The starting design is a helical minibinder of 74 residues, set against a bacterial DUF4411 family protein.

Target sequence: MKEEPIYVCDADALINLYQHFPNKFRALRDMVARNKVKIPEGVYRELRRKTDRLRRYVERWERDYQFVIRFKDRRLREELARIERKYGERIAVGKRAYNGFWSSRAGRRSADPQVVAVGKVRGGIVVSDDLAVRMVCMLEGVECIGWSEFARRIRLAEQLALFQNRKGG

Starting binder sequence: SKIEELEKEMDKLADDLPGFSEKEVLVFYFAGLFIIEKKGLEVETVAEKLKKVARKLKKDPEADILDELAKITQ

Predicted starting complex, target first:
């Protein structure tokens, strides 16, 4: 039986949702608790750089639910490496050279390839507005939506729960 | 090779698109590679499709680069 796919968020998606639609964060927590929304460990690390309420939320969700995906699975690690190699490294195109989408600068790694890799391996929907993430998702056959569309889907899920006053099976 | 031919077309495209960022040029390149790999089209045809997208984006500031590229990758 095929269930609704999970959502895999980049850091900006959660930051924007928290800043612009805080009233949806309760419904977001409910989706996290039902294993419908997850973040890869690199995104978790990014969100912990600032001591704020969002950090406290994601730390609680990491403790209480299966919110953070760690790259312990061999297939997930292999797919991450492939994606980083294909799109993230410096590439020569004709007479020009480009840094790739996610080339490391100053030793800091982007978490964006992790978001794509989880989306691909787990059949999830990526939540990101970043051009590079959106493009790689398109090329890899991974569904990608922006955070505004994600907010709309959270609202629809909340409304459905209000009209269905019985337990899911 | 087809890859070398596409790269030459990308050099021309990059020269004609001074308003595009490095990331946007890469998006065009990867879209071109995808079309060649999955649809087996000749490079000349792919280059024509990419040029049409570029012209559309130039004329219409409301057009989204990924929405337009998705139309030619189908």
């Amino acid at each position: 039986m095929k269930e609704e796919p999970i959502y895999v968020c980049d850091a900006d998606a959660l930051i924007n949702l928290y800043q612009h639609f805080p009233n949806k964060f309760r419904a977001l927590r409910d989706m996290v608790a039902r294993n419908k929304v997850k973040i890869p460990e690199g995104v978790y690390r990014e969100l912990r750089r600032k001591t704020d309420r969002l950090r406290r939320y994601v730390e609680r969700w990491e403790r209480d639910y299966q919110f953070v995906i760690r790259f312990k699975d061999r297939r997930l690690r292999e797919e991450l490496a492939r994606i980083e190699r294909k799109y993230g490294e410096r590439i020569a195109v004709g007479k020009r050279a480009y840094n790739g989408f996610w080339s490391s600068r100053a030793g800091r790694r982007s978490a964006d390839p992790q978001v794509v890799a989880v989306g691909k391996v787990r059949g999830g929907i990526v939540v990101s507005d970043d051009l590079a993430v959106r493009m790689v998702c398109m090329l890899e056959g991974v569904e990608c939506i922006g955070w505004s569309e994600f907010a709309r889907r959270i609202r629809l899920a909340e409304q459905l729960a209000l009209f269905q006053n019985r337990k899911g099976g | 090779s087809k890859i070398e031919e596409l790269e030459k077309e990308m050099d021309k495209l990059a020269d004609d698109l001074p308003g595009f960022s490095e990331k946007e040029v890469l998006v065009f390149y990867f879209a071109g590679l995808f079309i060649i790999e999955k649809k087996g089209l000749e490079v000349e045809t792919v280059a024509e499709k990419l040029k049409k997208v570029a012209r559309k984006l130039k004329k219409d500031p409301e057009a989204d680069i990924l929405d337009e590229l998705a139309k030619i990758t189908q």

Every structure and binding outcome described here is computed rather than measured. The target residues named below are all numbered above 80, so any lower number belongs to the binder.

Helix 1 of the binder runs along the target from V93 to R96, with M10 against V93 and both D11 and D15 paired with R96. Helix 2 lays L26, V27, F30 and F34 across a largely hydrophobic surface that includes Y87, Y98, F101, M135 and L139, while K23 forms a salt bridge with D130. From helix 4, L66 rests on the target helix bearing L131, R134 and M135. Each mutant is made from the best design so far, initially this one, and compared with it.

What happens when E7I, L26W, V27W and Y29M are made together? The predicted effect is strongly negative. Before, E7 and Y29 touch V93, L26 lies against Y98, G100 and F101, and V27 meets F101, L131 and M135. The mutant cannot be placed reliably on the target at all. Adjacent tryptophans may be too bulky for this surface, but no single mutation can be blamed.

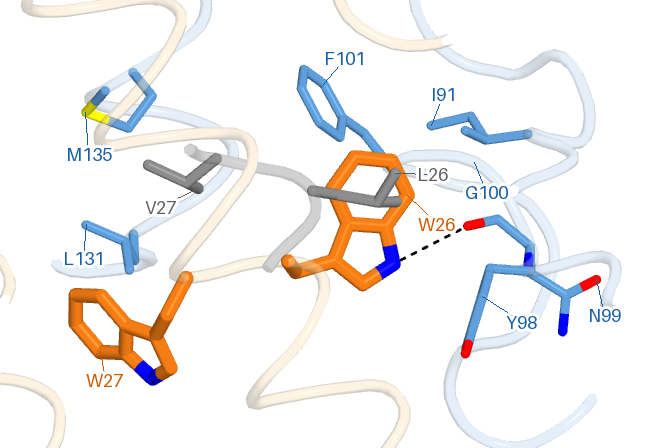
L26W and V27W near target Y98, F101, L131 and M135, with old side chains in gray, new ones in orange and target residues in blue. In every panel, a dashed line is a polar contact in that particular model; the description keeps to bonds found in a majority of the models.

How does A70D, in helix 4, fare? Predicted affinity is about the same. Alanine only grazes target M138, and the longer aspartate rests against it. A carboxylate has little to offer a methionine, which may be why closer contact brings no benefit.

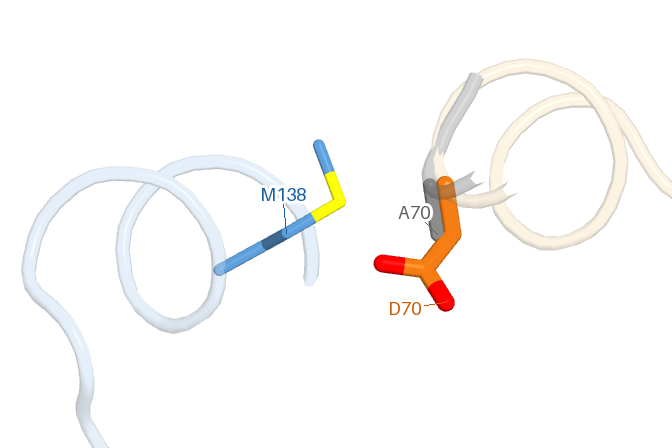
A70D beside target M138.

What does A14E do in helix 1? Its predicted effect is neutral. Glutamate keeps the contact with target R96 and adds a hydrogen bond to Y98. Nearby, E7 exchanges one hydrogen bond to G94 for another and leaves V93, while D11 loses its backbone hydrogen bond to R96, so gains and losses may cancel.

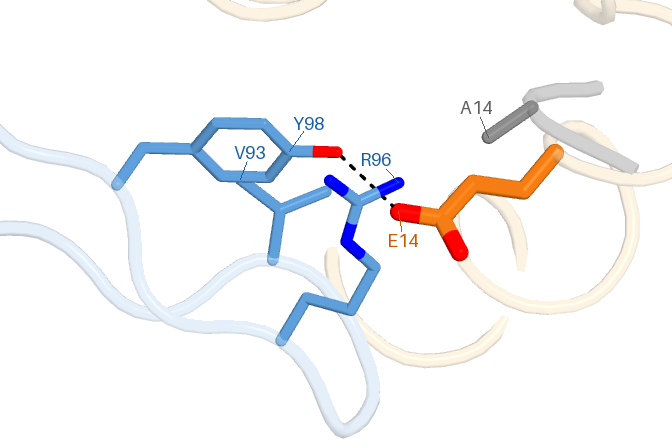
A14E with target V93, R96 and Y98.

What follows from A31S, in helix 2? Predicted affinity hardly moves. Serine, like alanine, only brushes target M135, so the added hydroxyl seems to have little to do. A new hydrogen bond from E22 to the backbone of N99 brings no evident advantage.

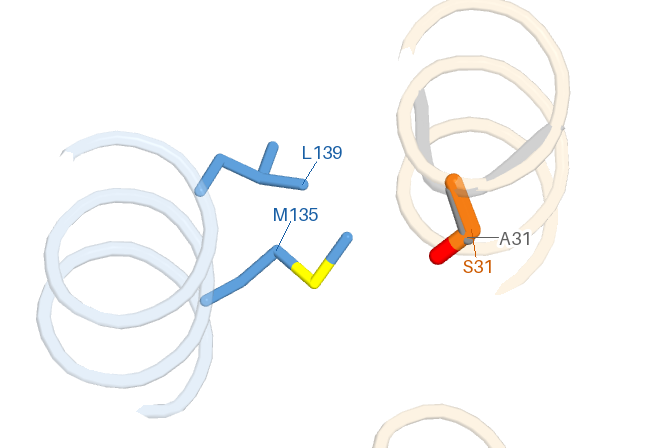
A31S near target M135 and L139.

How does the design respond to K23H? The predicted effect is again neutral. This helix 2 lysine pairs with target D130 and touches F101, L131 and A132. Histidine retains only F101 among these, but hydrogen-bonds to the backbone of G100, which may compensate. The starting design remains the best so far.

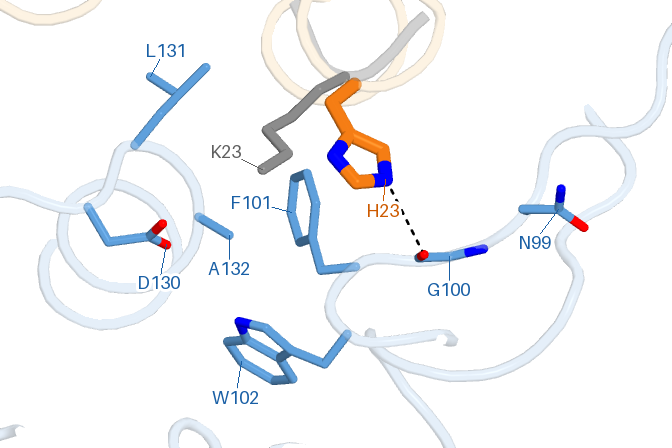
K23H among target G100, F101, D130, L131 and A132.

What comes of reversing a charge in helix 1 with E7K? Predicted affinity is much higher, and the mutation is carried forward. Glutamate touches target V93 and G94 and hydrogen-bonds to the G94 backbone. Lysine instead lies against A92 and bonds to G94 through its own backbone. Elsewhere, D15 gains a salt bridge with K95 and F30 trades L139 for I91, while Y29 leaves V93. A positive charge may suit a stretch that includes the acidic E89, although no direct pairing appears in this model and the contacts do not fully explain so large a gain.

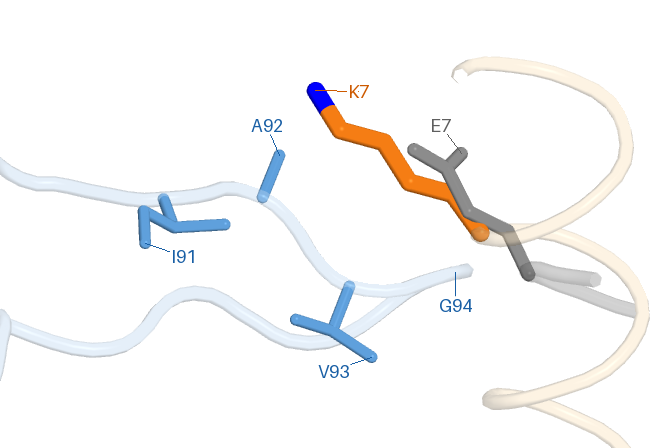
E7K alongside target I91, A92, V93 and G94.

With K7 in place, what is the effect of L66D? Predicted affinity is far lower. Leucine reaches from helix 4 to target L131, R134 and M135, whereas aspartate makes only a salt bridge with R134. The ion pair apparently cannot replace the hydrophobic packing, even though I65, L69 and T73 pick up contacts along the same target helix.

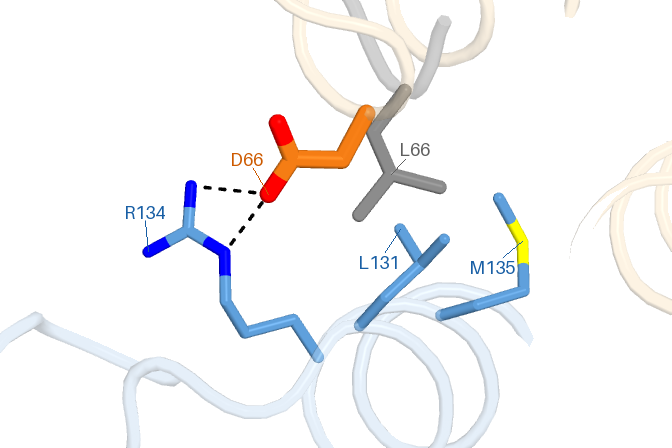
L66D facing target L131, R134 and M135.

What about combining V27I, F34L, L66S and A70L? The predicted effect is large and negative. I27 and L34 keep their predecessors' partners, and L70 settles against target M138, but S66 holds only L131, giving up R134 and M135. The salt bridge from D15 to K95 also goes. Losing L66 is a plausible cause given L66D, though this mutant does not isolate it.

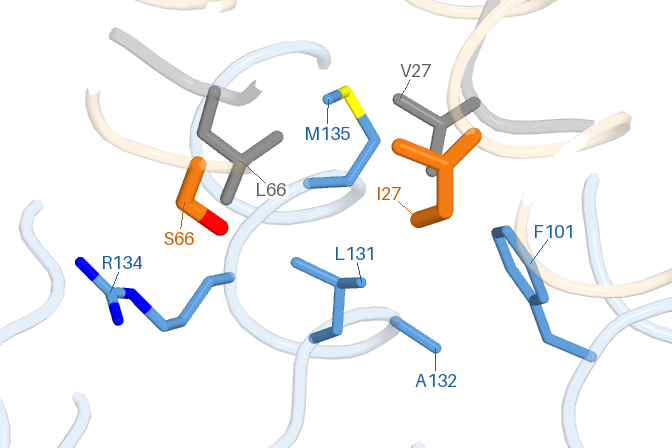
V27I and L66S with target F101, L131, R134 and M135.

How does L26V compare? It leaves predicted affinity essentially unchanged. The shorter valine no longer reaches target G100 from helix 2, but still meets Y98 and F101. Hydrophobic contact with those rings may be what matters most here. Leucine stays.

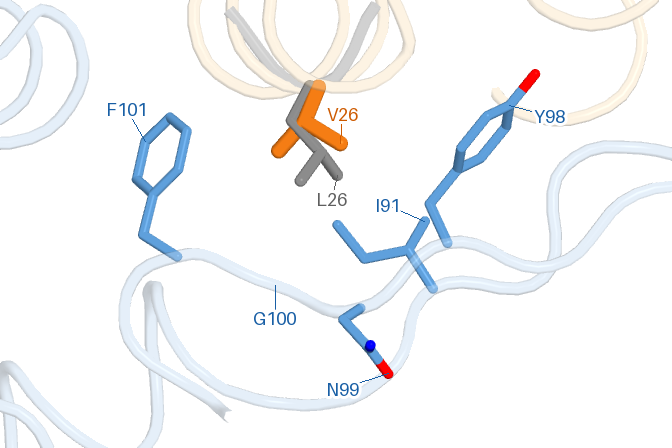
L26V near target Y98, G100 and F101.

What does M10R do? It lowers predicted affinity sharply. Methionine in helix 1 rests on target V93, while arginine finds no lasting partner. K7 also loses its packing with A92, and D11 with G94 and K95. This suggests that a charge facing the nonpolar valine unsettles the seating of the helix.

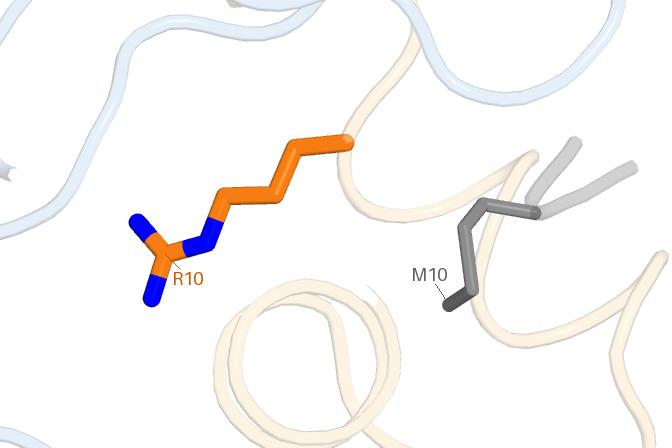
M10R, with the old binder overlaid on the new pose and no target residue close enough to draw.

Where does F34I, in helix 2, leave the design? Predicted affinity ends up much lower. Both side chains touch target L139, and the mutant even restores the contacts of Y29 with V93 and F30 with L139, so the contacts do not explain the drop. A flat ring may fill this space better than branched isoleucine, or better support the binder's own fold.

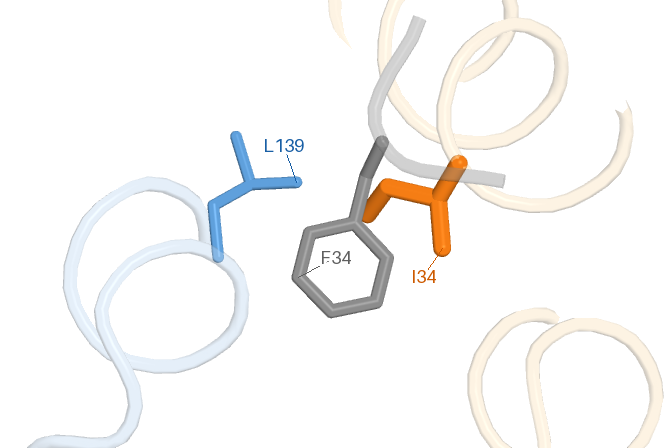
F34I beside target L139.

What is the outcome of A14I? There is no appreciable predicted effect. Isoleucine lies against target R96 just as alanine does. Together with A14E, this suggests a tolerant position where extra size adds little.

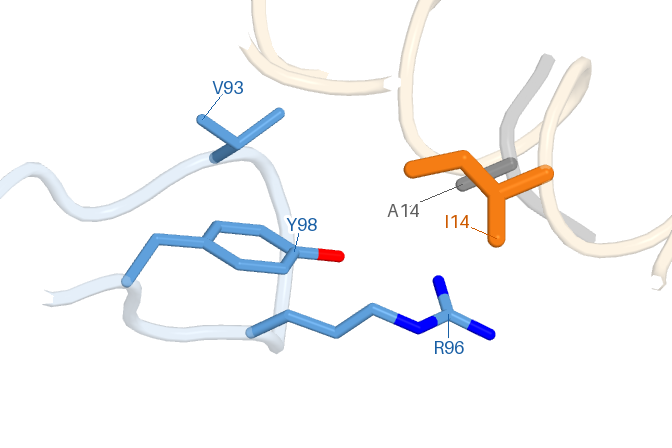
A14I with target V93, R96 and Y98.

How does A31S behave in the design that carries K7? This time the predicted effect is negative. Serine skims target L139 as well as M135, and K7 loses its contact with A92. A hydroxyl may sit poorly by these nonpolar residues, but the same mutation is neutral in the starting design, so any penalty seems to depend on context.

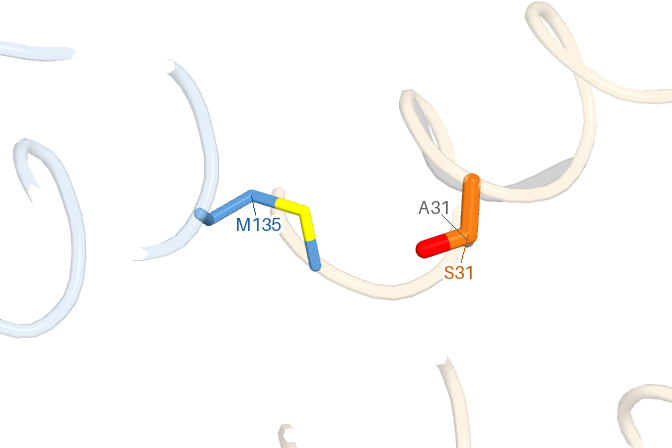
A31S next to target M135.

What results from V27A? Predicted affinity is higher, and this mutant, with K7 and A27, becomes the best design so far. Valine touches target F101, L131 and M135, while alanine touches only M135. L69 gains contact with M135, although K7, D11 and K23 each lose some packing. A smaller residue may let helices 2 and 4 settle better around the methionine. That fits the poor showing of the mutants containing V27W and V27I, though both carry other mutations.

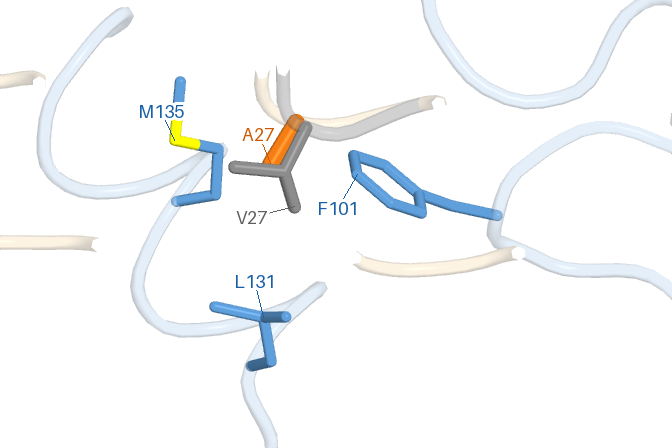
V27A facing target F101, L131 and M135.

What do P18E, L33K, E44L and A70R do together? Their predicted effect is positive, and all four are carried forward. L33 in helix 2 has no stable target contact, whereas K33 forms a salt bridge with E89, as K7 now does too. R70 lies against M138, as A70 already does by this stage. Loop position 18 and helix 3 position 44 have no lasting target partner before or after. L26 gains I91, while D11 loses its salt bridge with R96 and shifts its hydrogen bond from the backbone of K95 to that of G94. Charge pairing at E89 is an appealing explanation, but the credit belongs to the set.

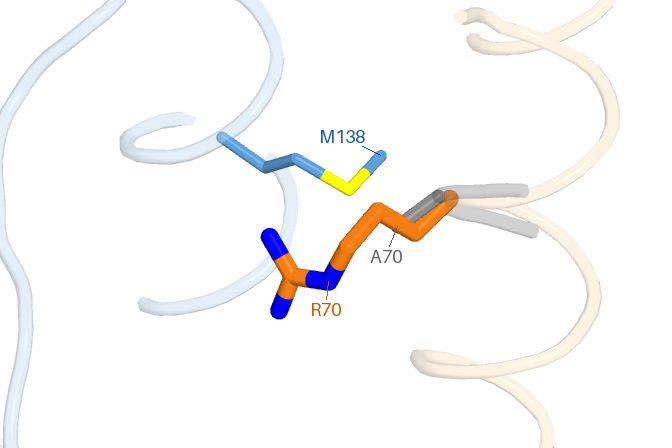
A70R beside target M138.

What does lengthening an acid with D11E achieve? Predicted affinity stays level. Aspartate hydrogen-bonds to the backbone of target G94, and glutamate simply rests against that residue. The bond therefore seems dispensable, though the design keeps D11.

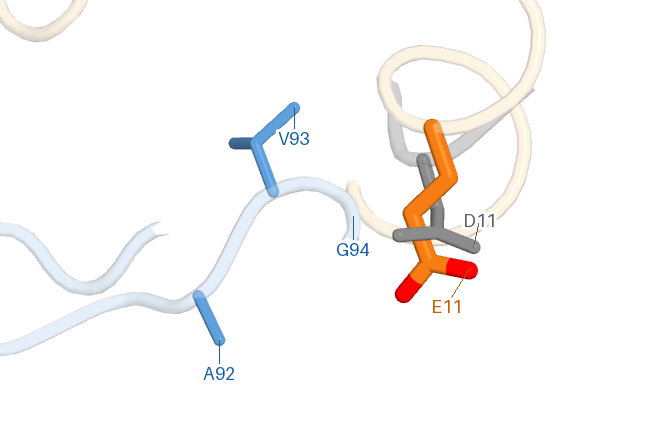
D11E along target A92, V93 and G94.

How do E24Q, A27R, Y29F and L66A fare as a group? The predicted effect is strongly negative. Q24 loses a faint contact with target L131, and R27 puts a long, charged side chain against M135. F29 still touches E89 and I91 but lacks the hydroxyl through which tyrosine now bonds to E89. A66 gives up R134, M135 and M138 altogether. Several of these changes could contribute, and new contacts from K7 do not offset them.

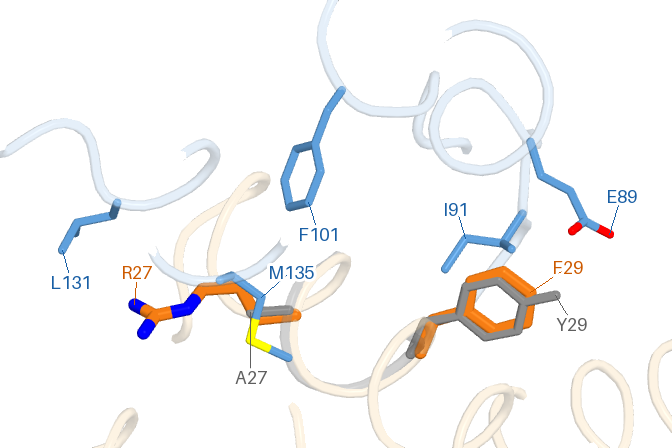
Y29F and A27R with target E89, I91, F101 and M135.

What happens with A14I, L26K, K33R and L66K? Predicted affinity is far lower. Position 14 stays at the fringe of target V93 and G94, and R33 preserves the salt bridge with E89. K26 keeps leucine's partners and adds a hydrogen bond to the G100 backbone, but brings a charge among I91, Y98 and F101. K66 loses M138 and sits close to the like-charged R134. The new lysines are the likeliest causes, though neither is tested alone.

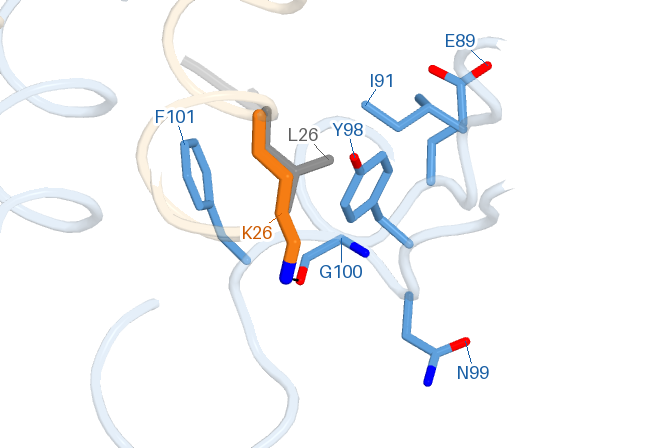
L26K among target I91, Y98, G100 and F101.

The best design overall carries E7K, P18E, V27A, L33K, E44L and A70R. Its interface is modelled with confidence, and its predicted affinity is much higher than that of the starting design.

Final binder sequence: SKIEELKKEMDKLADDLEGFSEKEVLAFYFAGKFIIEKKGLEVLTVAEKLKKVARKLKKDPEADILDELRKITQ

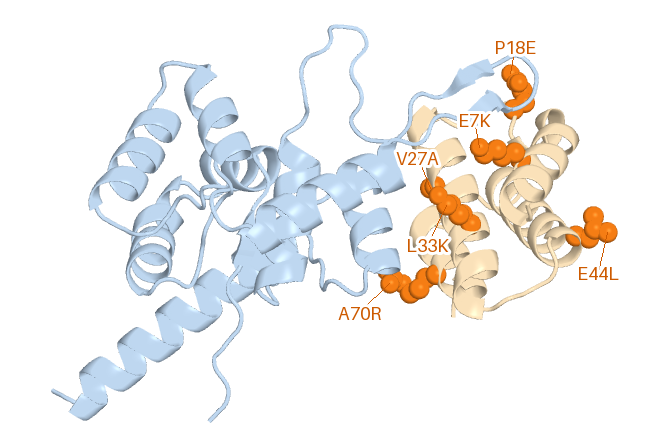
The final complex, with the target in pale blue, the binder in pale orange and the side chains that differ from the start as orange spheres.

Against this target, the predictions favor a hydrophobic center with positive charge at its edge. On the binder, that means leucine at 66 against target R134, M135 and M138, phenylalanine at 34 against L139, and a small alanine at 27 by M135. Leucine or valine serves at 26 against Y98 and F101, while F30 covers Y87 and F101. Around target E89, the favored arrangement has lysines at 7 and 33 and a tyrosine hydroxyl at 29, although only K7 is supported by a single mutation. Positions 11, 14, 23 and 70 tolerate the substitutions tried there alone.

The predictions disfavor arginine in place of M10, isoleucine in place of F34, aspartate in place of L66 and, with K7 present, serine at 31. With less certainty, the combined mutants also argue against other small or charged residues at 66, bulk at 27, and tryptophan or lysine at 26. Salt bridges appear most useful when they are added at the rim and leave the hydrophobic packing intact.